Side-chain substitutions in a minibinder against a hydrogenase maturation protease

The target was a hydrogenase maturation protease from Gammaproteobacteria, or possibly one domain of it: MVRSAHPTPMSHKSILILGVGSPFGADRLGWQAVAALERQSLAAQFPDLDIRFEQSDRPGSRLLTLLGQADAAIIIDAMRAGLPAGSVRRFAVDELDAESGLMSTHGFGVADALALGQALGGLPGEMVVVGIEMGEGELAVESQAALLELVQGELGRM

The starting design was a helical minibinder of 89 residues: RRYTEEEALERIEDLMREYIDLLRRAFERLFEQDASEDEIEEQAEKFYDFLIRELIMLGVIPEDDEELIDYLKERFRIQMRRLLRRLRR

Predicted starting complex, target first:
């Protein structure tokens, strides 16, 4: 095996776009968001990235397993932050400790799982969480557009 | 969601296995970092807490069955101790 002193200039960085939801009630916004993003041909826009879309109805151990398989992740979940319904907001992972309780599905949310995952190690080196304010009905077109713009910006920085 | 007794036991075993596997990876990193015994125990307790919370969220175990929860806690600790012995070798 030959050891190279130069990093490979081309990288197939693995990016996970994960929508977290609950099969109970109206907590499907994360799943709707990922479905909407998957239709946008993001892989063609970012050919150097290996983009994978996943939906999870288990934010606990399953979430951590999926994250451990990726170099970077964008985690999308519903929130209750008191903003207009459908508002899209970005959180860095370290902001989630100060914002705990905004991202919750039945008492075990993304923030809880990520706190455990930080203790584990092996989480992606780059992670962001995107919250979508809960409202009535399905994810609005305006919210889908805002989400897409935010995700494109994140993927451009990865 | 409702589980038969057999289905509930199967789900408990599956999730316990998943959490022990995650704990194994956490312990490997903690040993590399020369973590103290207190730090190792604290992390193990968090994994158990999350296991129980997930089982309750899924409807596999009832929230108010303290005897069952204590039994599962002891089972988890037994597997954790076996894991620690293997990793120290």
């Amino acid at each position: 095996m030959v050891r190279s002193a130069h990093p490979t200039p081309m990288s197939h960085k693995s990016i996970l776009i994960l929508g977290v939801g609950s099969p109970f009630g109206a907590d499907r916004l994360g799943w709707q968001a990922v479905a909407a993003l998957e239709r946008q041909s993001l892989a063609a826009q970012f050919p150097d990235l290996d983009i994978r879309f996943e939906q999870s109805d288990r934010p606990g151990s399953r979430l951590l397993t999926l994250l451990g398989q990726a170099d970077a992740a964008i985690i999308i979940d519903a929130m209750r932050a008191g903003l207009p319904a459908g508002s899209v907001r970005r959180f860095a992972v370290d902001e989630l400790d100060a914002e705990s309780g905004l991202m919750s599905t039945h008492g075990f949310g993304v923030a809880d799982a990520l706190a455990l995952g930080q203790a584990l190690g092996g989480l992606p080196g780059e992670m962001v969480v995107v919250g979508i304010e809960m409202g009535e009905g399905e994810l609005a077109v305006e919210s889908q557009a805002a989400l897409l713009e935010l995700v494109q910006g994140e993927l451009g920085r990865m | 969601r409702r589980y038969t007794e057999e289905e509930a036991l199967e789900r408990i075993e599956d999730l316990m296995r998943e959490y022990i596997d995650l704990l194994r990876r956490a312990f490997e990193r903690l040993f590399e970092q020369d973590a103290s015994e207190d730090e190792i125990e604290e992390q193990a307790e968090k994994f158990y807490d999350f296991l129980i919370r997930e089982l309750i969220m899924l409807g596999v175990i009832p929230e108010d069955d303290e005897e069952l929860i204590d039994y599962l806690k002891e089972r988890f600790r037994i597997q954790m101790r076996r894991l620690l012995r293997r990793l120290r070798r």

The site on the target included two helical stretches, one bearing Ser61, Arg62, Leu64 and Thr65, the other Asp112, Ala113, Leu116, Ala119 and Leu120. Loops contributed Phe24, Arg58, Gly60, Thr105 through Phe108, Gly121 and Gly122. All structures and binding outcomes here were computed, and none was measured. Each variant was made from and compared with the working design, meaning the best design up to that point.

The Arg1Lys/Leu22Ile variant was predicted to bind the target less tightly than the starting design. It kept a positive side chain in the binder's opening loop and introduced a β-branched one, generally less suited to helices, in helix 1. Neither design could be placed reliably on the target, so contacts offered no explanation.

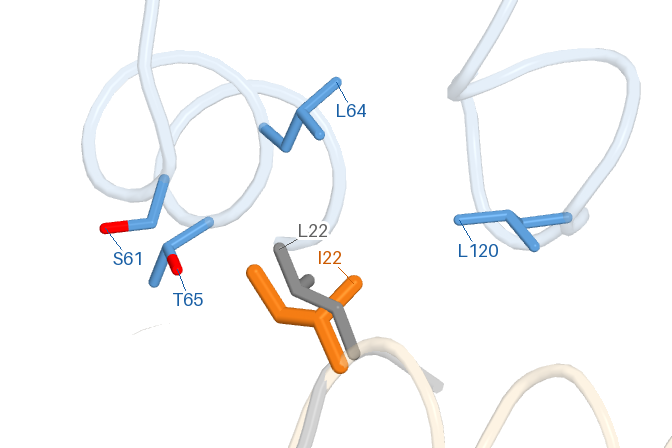
Leu22Ile is shown with the old side chain in gray, the new one in orange, and target residues Ser61, Leu64, Thr65 and Leu120 in blue. Only one of the repeated predictions is pictured each time, with dashes for its possible hydrogen bonds; the text counts only contacts that most of the models share.

Our model suggested that Asp14Glu/Arg25Gln had little effect on recognition of the target. Lengthening an acidic side chain and removing a positive charge, both in helix 1, left the binder's position unresolved. The starting design was retained.

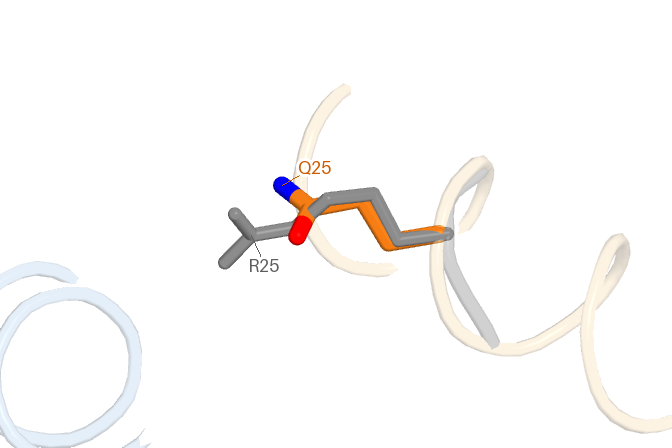
Arg25Gln is shown with the old binder laid onto the new pose and no target residue near enough to draw.

The modelled interaction of the Tyr19His variant lost strength against the working design. Histidine put a smaller, more polar ring in helix 1, but with no dependable placement before or after, the loss could not be traced to a contact.

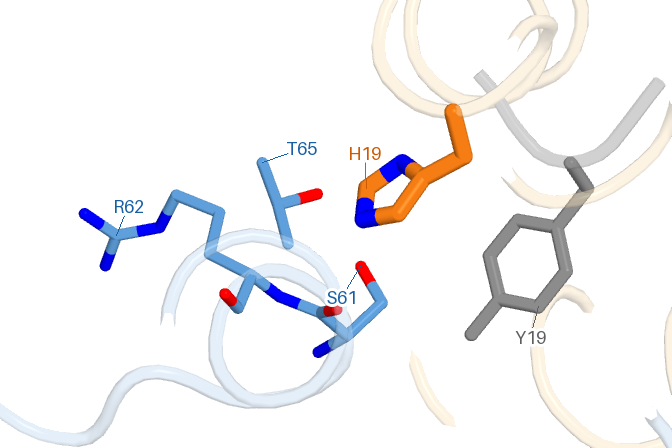
Tyr19His is shown near target Ser61, Arg62 and Thr65, with the old binder laid onto the new pose.

Between Phe31Met/Glu54Gln and the working design, the advantage in predicted binding went to the working design. A ring in helix 1 became a flexible chain, and an acid in helix 2 became a neutral amide. The binding mode stayed uncertain, as did the cause of the loss.

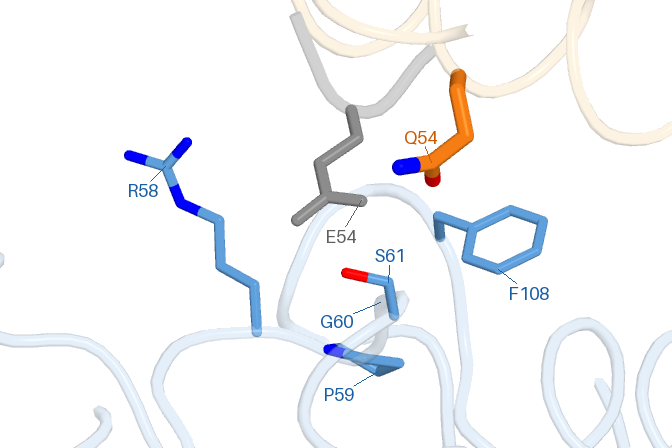
Glu54Gln is shown with target Arg58, Pro59, Gly60, Ser61 and Phe108.

The Leu15Ile/Tyr19Ser variant looked like a better binder in the model and became the working design. The binder now had a well-defined position, in which Ile15 and Ser19 of helix 1 only grazed target Ser61. Such light contacts hardly explained the gain. Serine may have made room that neither tyrosine nor histidine allowed, but its effect was not separated from that of Ile15.

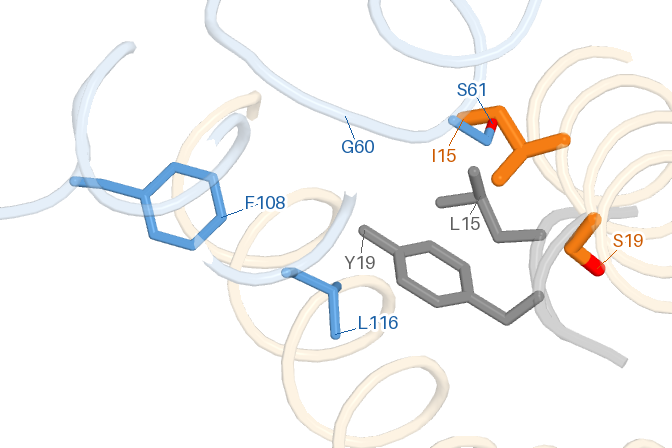
Leu15Ile/Tyr19Ser is shown with target Gly60, Ser61, Phe108 and Leu116.

Carrying Glu18Asp/Leu30Phe/Phe50Tyr/Met57Ser, the binder was predicted to be weaker than the working design, and its placement became uncertain again. Beforehand, Glu18 had rested against target Arg62, Leu30 had brushed Ala119, and Met57 had lain on His106. Binder Phe50 had sat among target Gly60, Phe108, Ala113 and Leu116. Adding a hydroxyl in that nonpolar patch could have been costly, although any of the substitutions might have contributed.

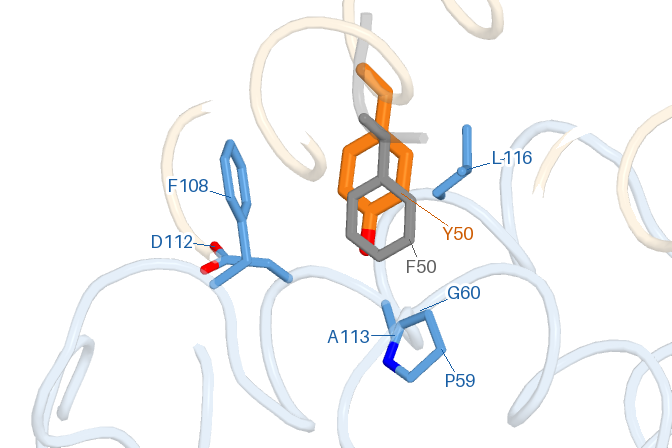
Phe50Tyr is shown with target Pro59, Gly60, Phe108, Asp112, Ala113 and Leu116.

The Arg1Pro/Arg25Met/Phe27Trp/Asp70Glu variant was expected to bind less tightly than the working design and could not be positioned reliably. Arg1 had leaned on target Phe24 and Arg25 had just reached Thr65, while Phe27 in helix 1 and Asp70 in helix 3 had no consistent target contact. The larger tryptophan might have disturbed the binder's own packing, but no single cause was isolated.

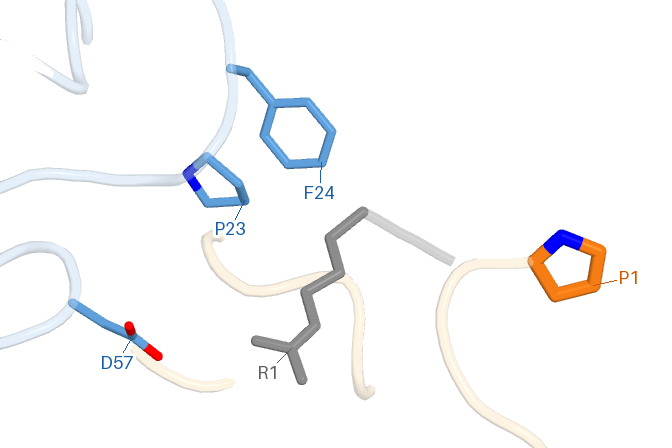
Arg1Pro is shown near target Pro23, Phe24 and Asp57, with the variant laid onto the earlier design's pose.

Our model suggested that Arg25Gln/Leu30Ala enhanced recognition of the target, and both substitutions were carried forward. These helix 1 positions gave up faint contacts with target Thr65 and Ala119, respectively. The gains appeared in helix 2, where Gln43 hydrogen-bonded to the backbone of target Ala119 and packed against Leu120, and binder Phe50 reached target Asp112. Trimming marginal side chains perhaps let that helix settle more closely.

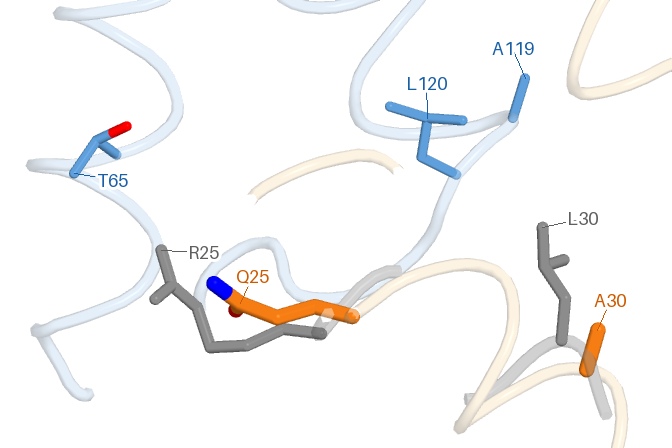
Arg25Gln/Leu30Ala is shown with target Thr65, Ala119 and Leu120.

The computed interaction of the Arg53Glu/Glu54Lys variant lost strength against the working design. Both original helix 2 residues had packed against target Phe108, and Arg53 had formed a salt bridge with target Asp112. With the charges swapped, the binder sat differently. Glu53 made no lasting contact, while Lys54 took over the Asp112 bridge and hydrogen-bonded to the backbone of target Gly107. Rebuilding the bridge from the next position apparently did not make up for the original arrangement.

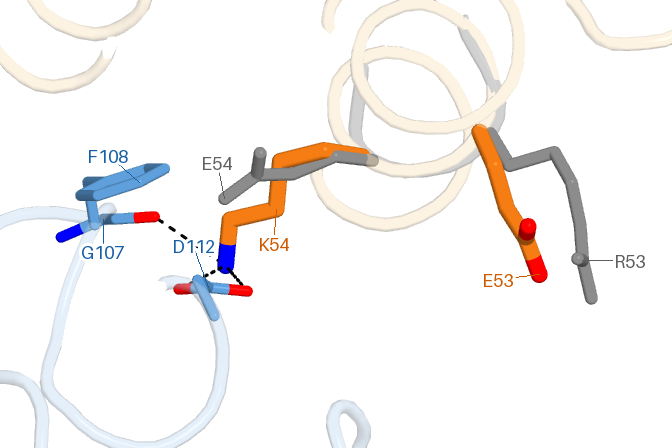
Arg53Glu/Glu54Lys is shown near target Gly107, Phe108 and Asp112, with the old binder laid onto the new pose.

Between Leu22Ala/Met57Leu and the working design, predicted binding favored the working design by a wide margin. Leu22 had packed against target Ser61 and Leu64, and Met57 against Phe108, whereas the variant had no clear binding mode. Alanine was probably too short to cover the nonpolar Leu64, though the branched leucine at binder position 57 may also have fitted poorly.

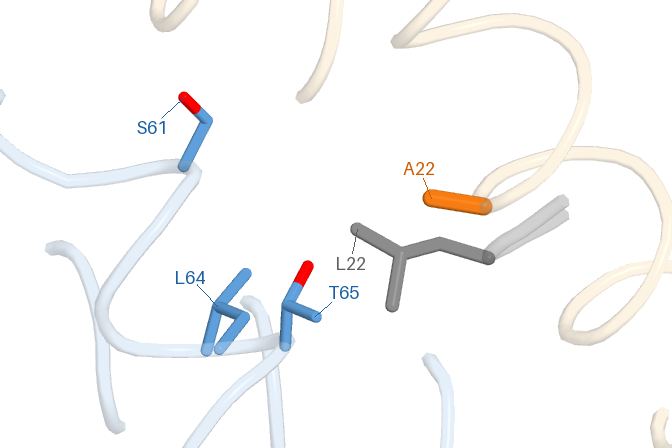
Leu22Ala is shown with target Ser61, Leu64 and Thr65.

In the model, Arg29Glu/Lys46Phe looked like a far worse binder than the working design and lacked a settled position. Arg29 in helix 1 had lain against target Gly121 and hydrogen-bonded to the backbone of Leu120 and Gly121. Arginine can donate hydrogen bonds to backbone carbonyls and glutamate cannot, which plausibly accounted for the loss. Lys46 in helix 2 had only skimmed target Leu116 and Ala119, but a rigid ring there could also have interfered.

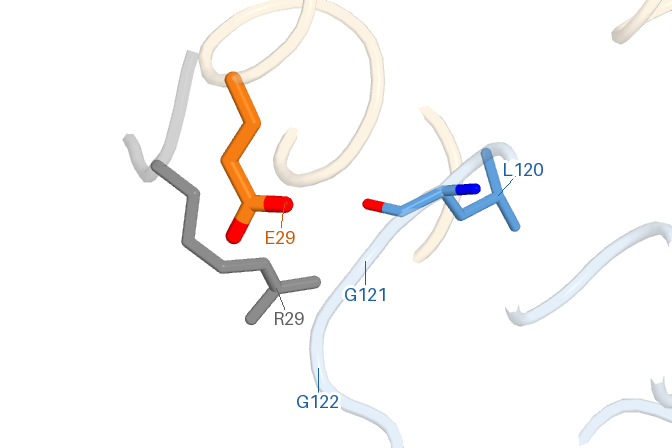
Arg29Glu is shown with target Leu120, Gly121 and Gly122.

Carrying Glu18Ala/Arg29Thr, the binder was predicted to be much weaker than the working design, with no trustworthy placement. Alanine removed the carboxylate that had paired with target Arg62, and threonine was probably too short to reach the target backbone at Leu120 and Gly121. Helix 1 thus appeared to lose polar anchors at both positions, and their separate costs were unknown.

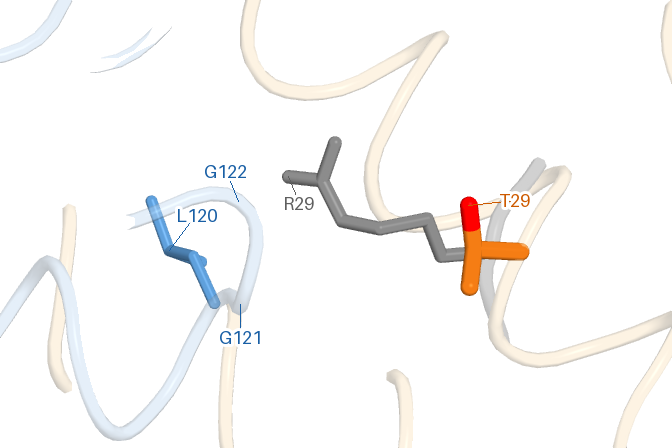
Arg29Thr is shown near target Leu120, Gly121 and Gly122, with the variant laid onto the earlier design's pose.

The Met57Ala variant was expected to bind more tightly than the working design and replaced it. This helix 2 position packed against target Phe108 both before and after, so no new partner explained the gain. A methyl group may have been enough to meet the ring, while favoring the helix and avoiding the cost of ordering a long, flexible chain. Serine and leucine here had appeared only alongside other substitutions, so they offered no clean comparison.

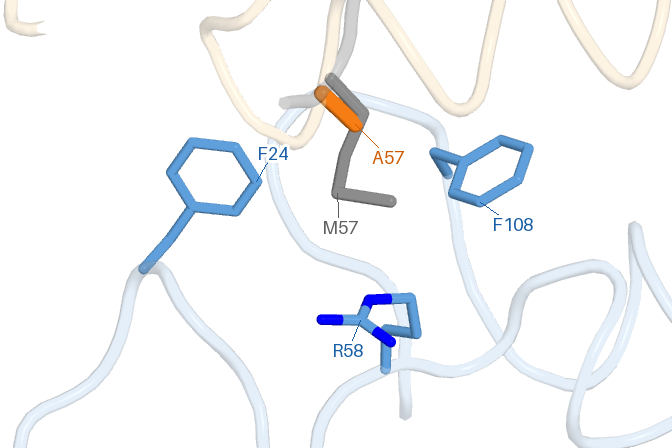
Met57Ala is shown with target Phe24, Arg58 and Phe108.

Our model suggested that Lys46Met/Phe47Ala enhanced recognition of the target, and this helix 2 pair was kept. Met46 packed against target Leu116 and Ala119, which lysine had scarcely reached, consistent with an uncharged chain suiting that nonpolar surface. Position 47 gave up its packing on target Leu120 for a slight touch of Leu116. Elsewhere, binder Glu18 gained packing with target Ser61, a hydrogen bond to Thr65 and a renewed salt bridge with Arg62, so the benefit may have been partly indirect.

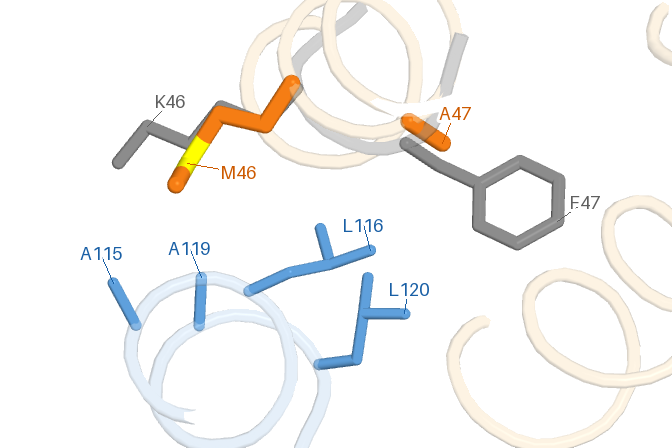
Lys46Met/Phe47Ala is shown with target Ala115, Leu116, Ala119 and Leu120.

The modelled interaction of the Arg11Leu/Asp14Glu/Ala47Ile/Arg89Gln variant gained strength over the working design, and all four substitutions were carried forward. In helix 1, Arg11 had grazed target Asp57 and Asp14 had lacked a regular partner. Now Leu11 packed against target Arg58 and Glu14 formed a salt bridge with it. Ile47 restored packing on target Leu120, while position 89, at the binder's tail, stayed out of steady contact.

Binder Glu18 traded its Arg62 bridge and Thr65 contacts for hydrogen bonds to target Ser61 and the Arg62 backbone, and binder Phe50 reached target Leu64. Giving Arg58 a nonpolar neighbor and a countercharge plausibly helped, but no substitution could be credited alone.

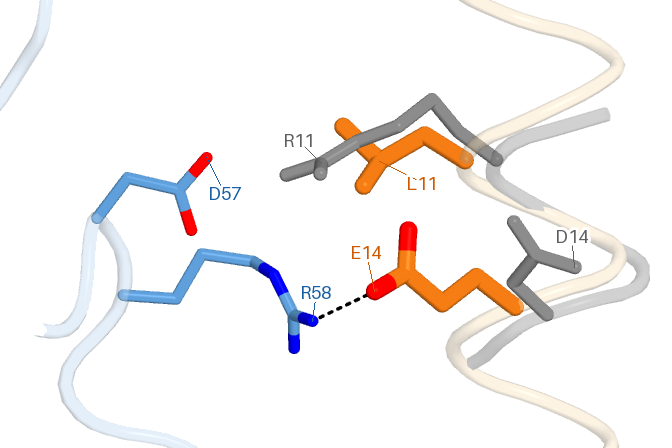
Arg11Leu/Asp14Glu is shown with target Asp57 and Arg58.

Between Ile47Val/Leu58Phe and the working design, predicted binding was roughly a tie, and the variant was not adopted. Val47 still met target Leu120. Further along helix 2, Phe58 kept leucine's contact with target Arg58 and added Pro59, Thr105 and Phe108. Binder Ala26 also reached Leu120. These gains may have been offset, as Glu18 lost its packing on target Ser61 and its bond to the Arg62 backbone, and Phe50 lost target Leu64.

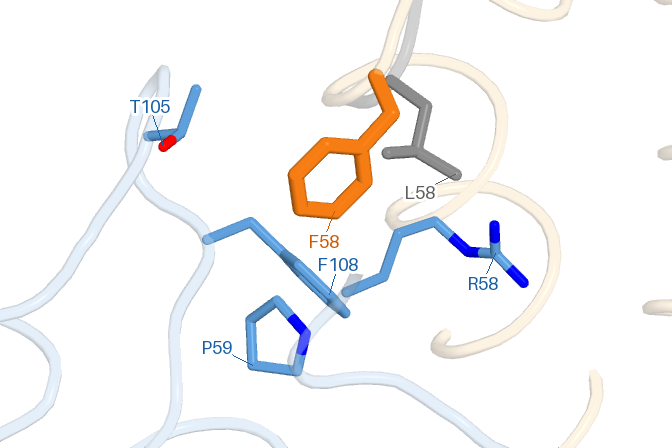
Leu58Phe is shown with target Arg58, Pro59, Thr105 and Phe108.

The Ser19Thr/Asp34Ile/Gln43Tyr/Glu54His variant looked, in the prediction, like a far worse binder than the working design. Glu54 had formed a salt bridge with target Arg58, hydrogen-bonded to the side chain and backbone of Ser61, and packed against Gly60 and Phe108. His54 merely rested on Arg58 and Phe108, and binder Glu18 also lost its hold on Ser61 and the Arg62 backbone.

Thr19 gained a hydrogen bond to target Ser61, Tyr43 kept the Leu120 contact, and loop position 34 remained unengaged. New contacts from binder Leu22, Gln25 and Arg29 to target Leu120, Thr65 and Gly122, respectively, did not compensate. Disruption of the polar network was the likeliest cause, although Glu54His was not tried alone.

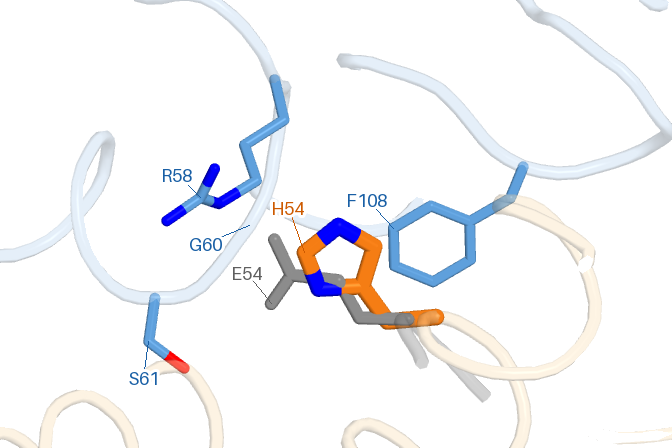
Glu54His is shown with target Arg58, Gly60, Ser61 and Phe108.

Carrying Arg1Pro/Glu32Ala, the binder was predicted to be about as strong as the working design, which stayed in place. Pro1 lost the contact with target Phe24, but binder Arg2 took it up, perhaps cancelling the loss. Position 32 in helix 1 had no persistent target contact in either form.

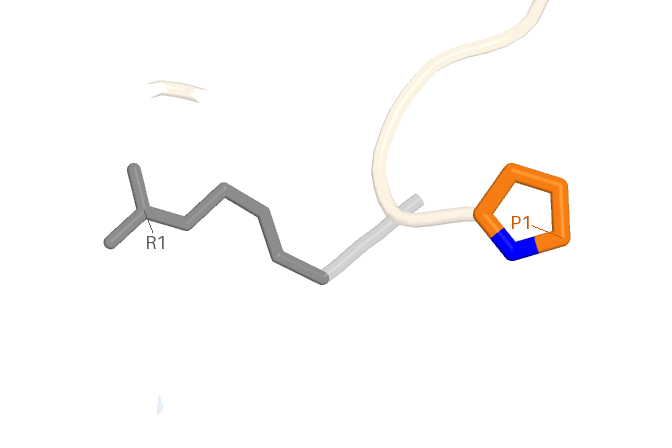
Arg1Pro is shown with the old binder laid onto the new pose and no target residue within drawing distance.

The best design overall carried Arg11Leu/Asp14Glu/Leu15Ile/Tyr19Ser/Arg25Gln/Leu30Ala/Lys46Met/Phe47Ile/Met57Ala/Arg89Gln. It had a confidently modelled interface and was predicted to bind far better than the starting design. Its sequence was: RRYTEEEALELIEEIMRESIDLLRQAFERAFEQDASEDEIEEQAEMIYDFLIRELIALGVIPEDDEELIDYLKERFRIQMRRLLRRLRQ

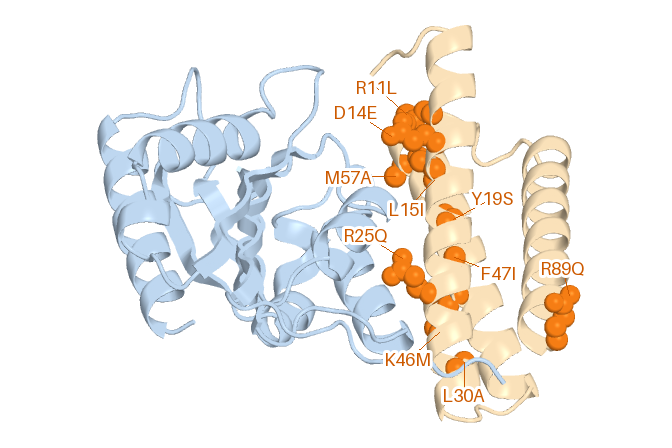
The whole final complex is shown with the target in pale blue, the binder in pale orange, and side chains that differ from the start as orange spheres.

Against this target, the predictions favored nonpolar packing flanked by polar anchors, though most of the evidence came from combined substitutions. Binder Phe50 sat among target Leu64, Phe108, Ala113 and Leu116, supported by Leu22 on Leu64, Met46 on Ala119 and an aliphatic residue at position 47 on Leu120. Around target Arg58 and Ser61, the favored design offered glutamates at 14, 18 and 54, with nonpolar chains at 11, 15 and 58 against the arginine. Binder Arg29 supplied long-reaching hydrogen-bond donors for the target backbone at Leu120 and Gly121, and Arg53 supplied a countercharge for target Asp112.

The predictions also preferred alanine to methionine at binder position 57, and small residues at 19 and 30 accompanied gains, whereas a larger ring at 58, paired with valine at 47, brought no net benefit. They argued against swapping the charges at 53 and 54, and most strongly against combinations that shortened Leu22 or replaced Arg29 or, once it was engaged with the target, put histidine in place of Glu54.